The target was an acyl carrier protein from Pseudoxanthomonas: MNEKDRILDRLRTMLQERFDADPNQVTEETKLSQLGVDSILMADMMIDIESDLDFTFKTLDLPKNPSVGDVVRLIQESMQPAG

The starting binder was a nanobody, numbered sequentially rather than by an antibody scheme: QVQLQESGGGLVQTGGSLRLSCKASGRTYDIDIMAWSRQAPGKQREFVASIRWKRNNTYYSGSVKGRFTVSRDNAKETVYLQMNDLKPEDSAVYYCAAIEVVESETRITFMLYWGRGTQVTVSS

The predicted pose of the binder on its target:
């Protein structure tokens, strides 16, 4: 399983635990708003993601109405070694 | 722009209780969420609990639900973590965090601030 798929699977689990989202219905195209996750709930989730995946966000900046895929990309970018 | 200082850590026996405080200073009006995390030696950092700064919405990790309570006193710019029925596995450095959510027409930005931590040690 590649890094992106592992991150996505961990996000599906977290979204299920926190928001009762069906992980089988969550794809990269799924908008967090479709799961009832607003910007404040996203902020709450971000601390949990850092500890679950053992990394630190380099930036915490997303497009408005972000998708699950947008979060995956942000995590991947933050896990890359600097320069 | 936000500074956080934890206090109230210490040594306590199994089954005991401890209350942690986190005092926020600086530009605290814009804080949206306060949270607690912990890290034991040789383990990764673990989310513990969170509370909305301006509401009473709370969230707890499964390992502490029913034993720990997060609360706030906005007049004192302070969040608390009441820890009851403490166990040796609760021993850790406890960190306070603050999150500000900044939205524009096209972007959402999360500003995250951490305290320096306070040690909690639960003896058997």
């Amino acid at each position: 399983m590649n890094e992106k798929d592992r991150i996505l699977d961990r996000l599906r689990t977290m979204l299920q635990e926190r928001f009762d989202a069906d992980p089988n219905q969550v794809t990269e195209e799924t908008k967090l708003s479709q799961l009832g996750v607003d910007s404040i709930l996203m902020a709450d989730m971000m601390i949990d993601i850092e500890s679950d995946l053992d990394f630190t966000f380099k930036t915490l900046d997303l497009p408005k109405n972000p998708s699950v895929g947008d979060v995956v990309r942000l995590i991947q970018e933050s896990m890359q070694p600097a320069g | 722009q936000v500074q956080l200082q934890e206090s109230g850590g210490g040594l306590v026996q199994t089954g005991g209780s401890l209350r942690l405080s986190c005092k926020a200073s600086g530009r605290t009006y814009d804080i949206d969420i306060m949270a607690w995390s912990r890290q034991a030696p040789g383990k990764q950092r673990e989310f513990v609990a969170s509370i909305r700064w301006k509401r009473n919405n709370t969230y707890y990790s499964g390992s502490v639900k029913g034993r720990f309570t997060v609360s706030r006193d906005n007049a004192k710019e302070t969040v608390y973590l009441q820890m009851n029925d403490l166990k040796p596995e609760d021993s850790a450095v406890y960190y306070c965090a603050a999150i500000e959510v900044v939205e524009s027409e096209t972007r959402i930005t999360f500003m995250l601030y951490w305290g320096r931590g306070t040690q909690v040690t639960v003896s058997s």

The site centered on the target's helical stretch from S39 to L53, acidic but with exposed hydrophobic side chains, and an adjoining strand, T59 to P63. The binder's CDR3 paired with that strand, while CDR1, CDR2 and the framework met the helix. All structures and binding effects here were predicted by computation, and none was measured.

Each variant was compared with the reference, the best design up to that point. Mutated residues always belong to the binder.

## Variant 1

The mutations were I33->Y, Y59->S and F110->L. I33 had touched target I40, Y59 target R18, and F110 target M42, A43, M46 and L60. The variant was predicted to bind far more loosely than the reference. Y33 gained hydrogen bonds to target D44, but binder S50 lost its own, and the smaller S59 and L110 gave up packing, possibly outweighing the gain.

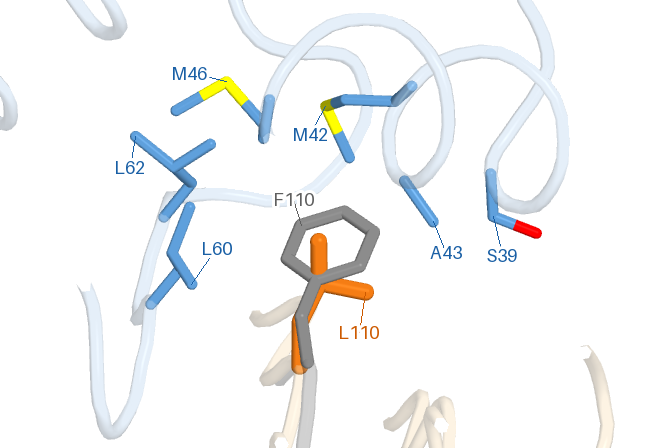
F110->L beside target M42, A43, M46 and L60, with the old side chain gray, the new one orange and target residues blue. Throughout, dashed lines are the polar contacts of just the one model drawn; the text goes by what most predictions agree on, which may be fewer bonds.

## Variant 2

Next came I99->T, E103->Q and E105->H. I99 had packed against target A43 and I47, E103 had bonded to target S39 and K64, and E105 had grazed K64. Computed binding was weaker. T99 kept its neighbors but was more polar, and Q103 traded a salt bridge for a hydrogen bond; either could have hurt.

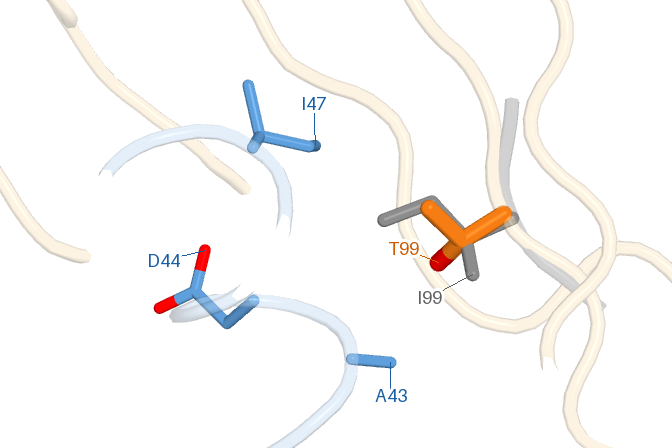
I99->T beside target A43, D44 and I47.

## Variant 3

S50->R, I99->Y and T106->Y replaced a hydrogen-bond partner of target D44, a contact with target A43 and I47, and a backbone partner of target K64. Computationally, this binder compared unfavorably with the reference. R50 formed salt bridges with target D44 and D48 but approached the positive target R18, which may have offset them. Y99 lost A43.

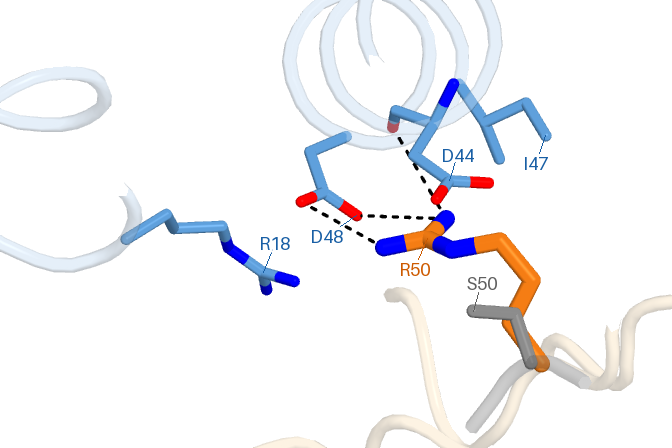
S50->R beside target R18, D44, I47 and D48.

## Variant 4

I33->Q, R107->Q and F110->I altered packing against target I40, a salt bridge to target D61, and the contact with target M42, A43, M46 and L60. The modelled grip loosened. Q33 added a hydrogen bond to target D44, but Q107 lost the bridge and I110 left M42 and M46, both plausible costs.

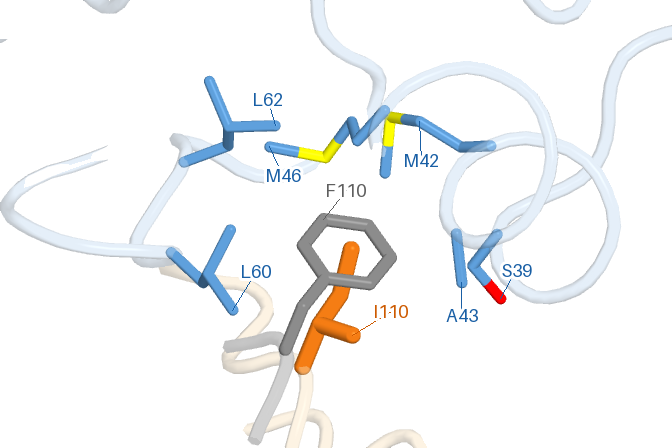
F110->I beside target M42, A43, M46 and L60.

## Variant 5

This variant combined I33->W, E103->Q and R107->Y, whose original residues had touched target I40, S39 and K64, and D61 through P63, respectively. It was predicted to be a far looser binder. No reliable bound arrangement emerged, so contacts could not explain the result, though the mutations added bulk and removed two salt-bridging charges.

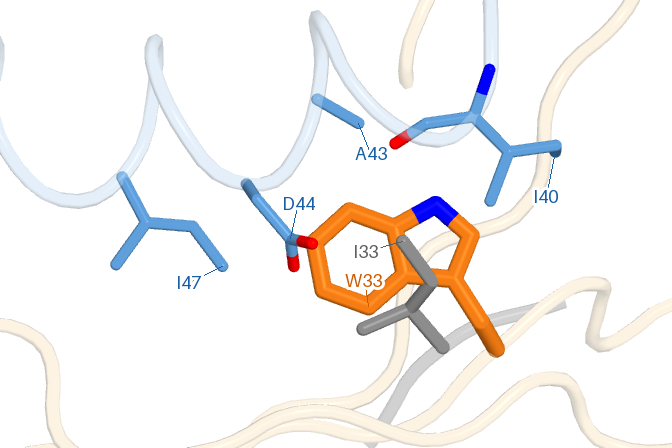
I33->W with target I40, A43, D44 and I47.

## Variant 6

A97->K, T106->I and I108->T followed. A97 had skimmed target I47, T106 had backbone-bonded to target K64, and I108 had rested on target S39 and K64. The calculation gave weaker binding. K97 reached target E50 with a salt bridge and the backbone bonds survived, but T108 lost its packing, perhaps being too small and polar.

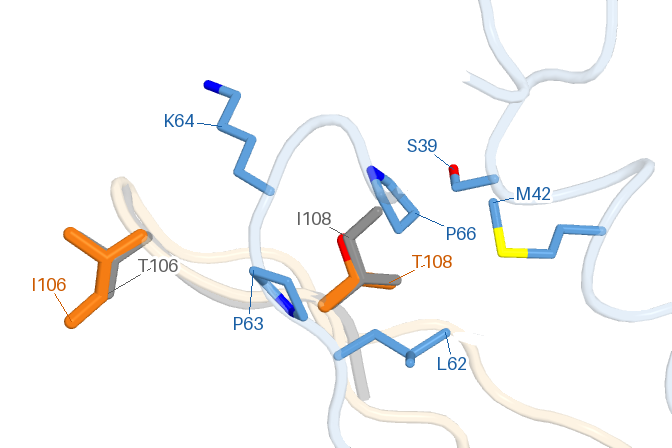
I108->T and T106->I beside target S39, L62, P63 and K64.

## Variant 7

S50->H and F110->L changed the hydrogen bond to target D44 and the ring lying on target M42, A43, M46 and L60. In the model, this binder fared worse than the reference. H50 bonded to target D44 and D48, while L110 lost M42 and binder L112 left target I47. The extra polar bond apparently did not repay the lost packing.

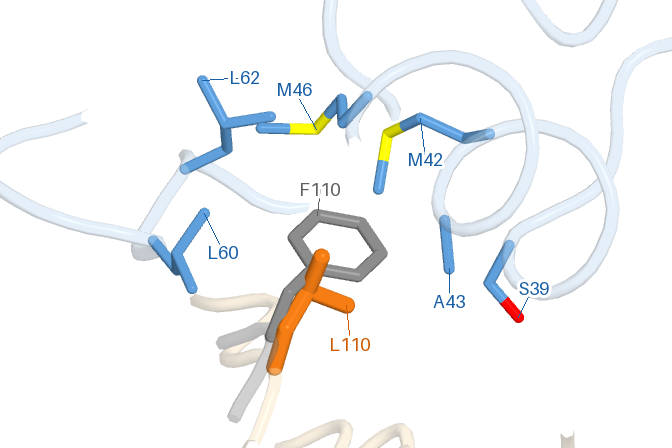
F110->L beside target M42, A43, M46 and L60.

## Variant 8

I108->V, F110->R and L112->Q were made together. I108 had touched target S39 and K64, F110 the hydrophobic patch including target L60, and L112 target I47 and L60. A looser grip was predicted. V108 kept its contacts and Q112 made almost none. R110 bridged to target E50 but lost the backbone bond to L60, probably weakening the strand pairing.

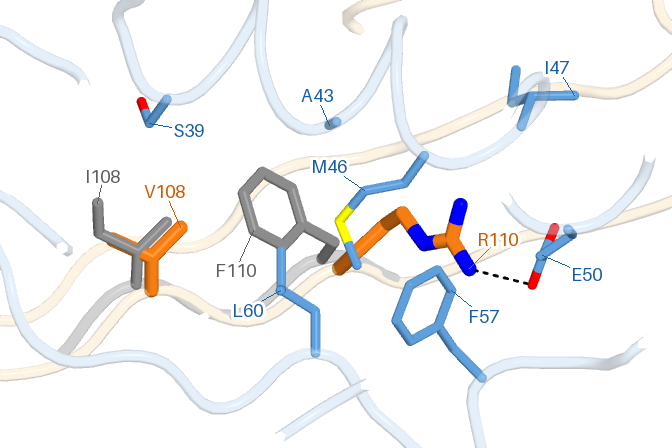
F110->R and I108->V beside target S39, M46, E50 and L60.

## Variant 9

F110->I and L112->Q replaced residues that had covered target M42, A43, M46, I47 and L60 between them. The variant was predicted to bind more tightly and became the reference. I110 retained A43, M46, L60 and the backbone bond, binder I108 took over M42, and Q112 touched L60. Both mutations had appeared in losing variants, so their value seemed to depend on their companions.

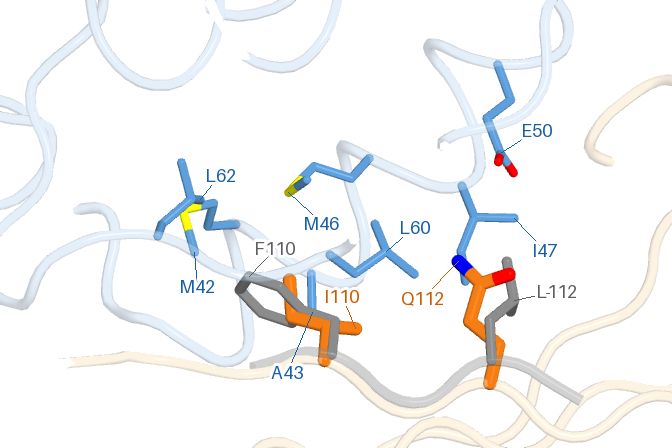
F110->I and L112->Q beside target M42, M46, I47 and L60.

## Variant 10

The mutations were Y29->S, E105->P and T106->E. Y29 had no lasting target contact, E105 had brushed target K64, and T106 had bonded to its backbone. Computed binding was essentially unaltered, and the reference stayed. These contacts persisted, as might be expected when the main one used only backbone atoms.

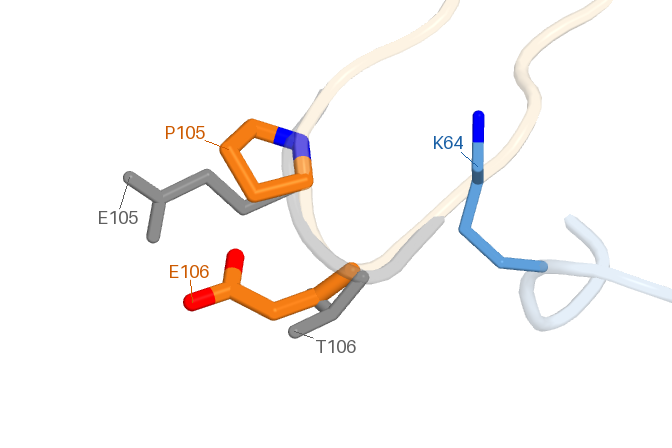
T106->E and E105->P beside target K64.

## Variant 11

R52->I came with E100->V and S104->T. R52 had bridged to target D38 and packed against target I40; the other two had little or no contact. Computationally, this binder compared favorably and was carried forward. I52 packed against target I40 and D44, while binder R55 took over the D38 bridge. The gain may have come from adding hydrophobic cover without sacrificing the charge pair.

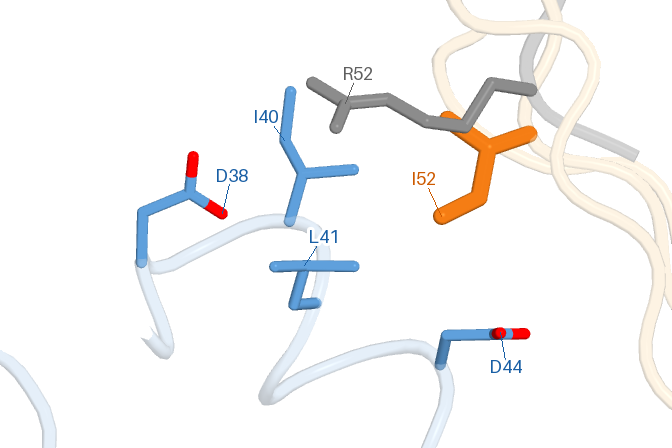
R52->I beside target D38, I40, L41 and D44.

## Variant 12

I33->P, I52->Y and I99->Y replaced three isoleucines that together lay on target I40, A43, D44 and I47. The predicted grip was far looser. Both tyrosines added contacts, including a hydrogen bond from Y52 to D44, but P33 lost I40. Proline may have distorted CDR1, or the rings may have crowded the helix.

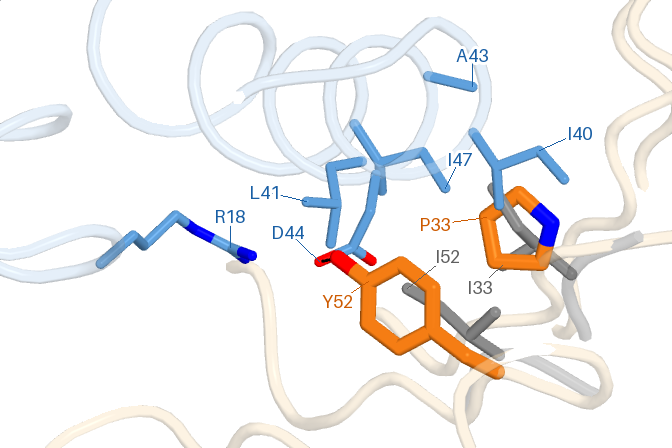
I52->Y and I33->P beside target I40, L41, A43 and D44.

## Variant 13

N56->G was combined with E105->P and T106->E. N56 had no stable target contact, E105 had grazed target K64, and T106 had backbone-bonded to it. This variant was a tighter predicted binder and became the reference. The contacts did not explain why, since E106 actually lost that bond. Glycine may have relaxed CDR2, but variant 10 had a different background and could not isolate its effect.

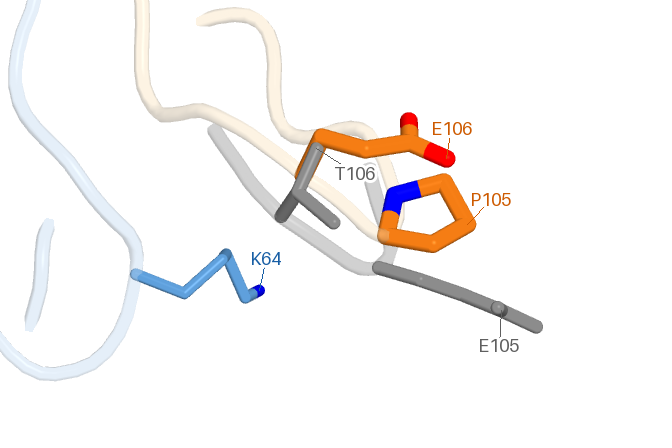
T106->E and E105->P beside target K64.

## Variant 14

Next were Y59->W, R107->N and I110->V. Y59 had rested on target R18, R107 by now only skimmed the target strand, and I110 touched target A43 and F57. Computed binding weakened. W59 added target E17 and V110 kept its partners, but binder I108 lost target M42, hinting at a less well filled hydrophobic patch.

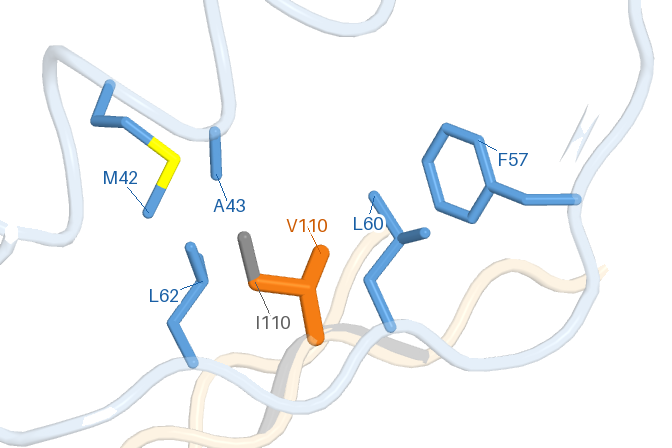
I110->V beside target M42, A43, F57 and L60.

## Variant 15

R55->K, E103->D and R107->F changed the partner of target D38 and I40, the partner of target S39 and K64, and a residue grazing target D61. In the model, this binder compared very unfavorably. K55 lost both contacts, D103 kept only K64, F107 barely engaged, and some framework contacts vanished. Charge alone seemed insufficient without the original reach and shape.

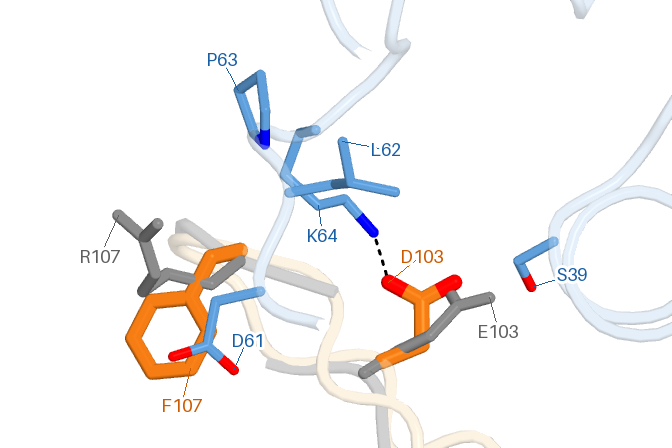
E103->D and R107->F beside target S39, D61, L62 and K64.

## Variant 16

S50->N, T109->N and M111->Q replaced hydrogen-bond partners of target D44 and D61, and a slight contact with target K58 and T59. The grip was predicted to loosen. N50 kept D44, N109 switched to the backbone of target L60, and Q111 lost contact. Binder Q44 also lost its bonds to target S51 and D52, suggesting a small shift in docking.

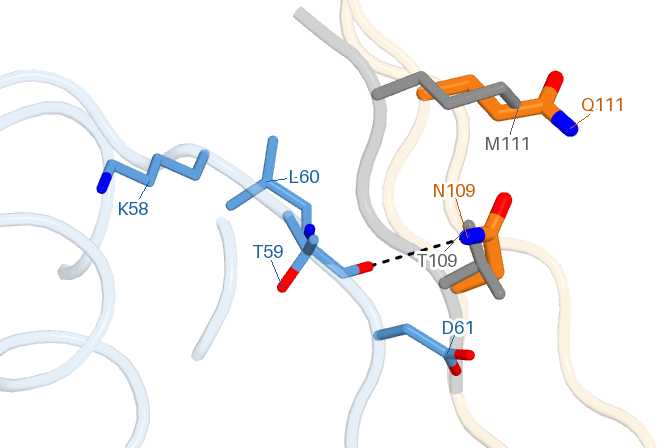
T109->N and M111->Q beside target K58, T59, L60 and D61.

## Variant 17

The mutations were D32->N, I33->D and I110->Y. D32 had touched target I40, I33 target I40, A43 and D44, and I110 target A43 and F57. The result was a looser predicted binder. N32 kept I40 and Y110 packed widely, but D33 lost I40 and A43 and sat near the like-charged D44, a likely penalty.

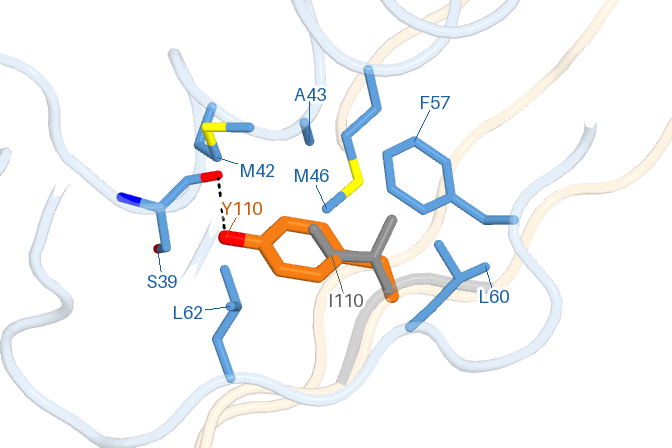
I110->Y beside target S39, M42, A43, M46 and L62.

## The resulting design

Variant 13 was best overall, with a confidently modelled interface and far better predicted binding than the start: QVQLQESGGGLVQTGGSLRLSCKASGRTYDIDIMAWSRQAPGKQREFVASIIWKRGNTYYSGSVKGRFTVSRDNAKETVYLQMNDLKPEDSAVYYCAAIVVVETPERITIMQYWGRGTQVTVSS

It carried R52->I, N56->G, E100->V, S104->T, E105->P, T106->E, F110->I and L112->Q.

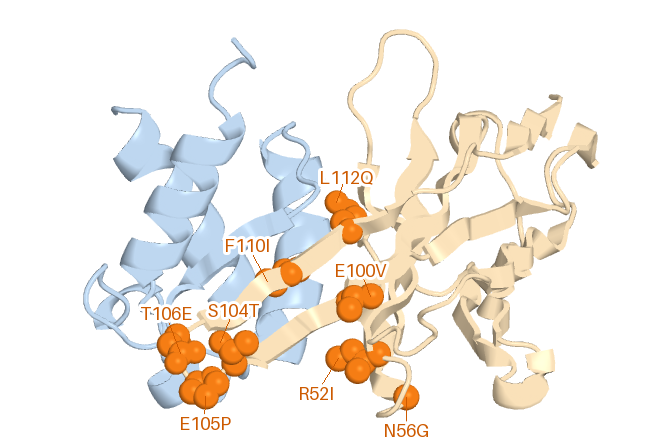
The final complex, target pale blue and binder pale orange, with mutated side chains as orange spheres.

Since mutations always came in groups, single-position preferences remained inferences. The predictions favored medium-sized hydrophobic side chains over target I40, M42, A43 and I47, supplied by isoleucines at binder positions 33, 52, 99, 108 and 110. They also favored intact backbone pairing of binder 108 and 110 with target L62 and L60, extended by Q112 to target K58.

Around that core, the favored polar partners were binder R55 for target D38, a small S50 for target D44, E103 for target S39 and K64, and T109 for target D61. Framework Q44 and R45, never varied, held the region around target E50. The predictions argued against replacing I33, enlarging S50, putting tyrosine at 99, shortening or neutralizing E103, and accepting new polar bonds at the expense of packing or strand pairing.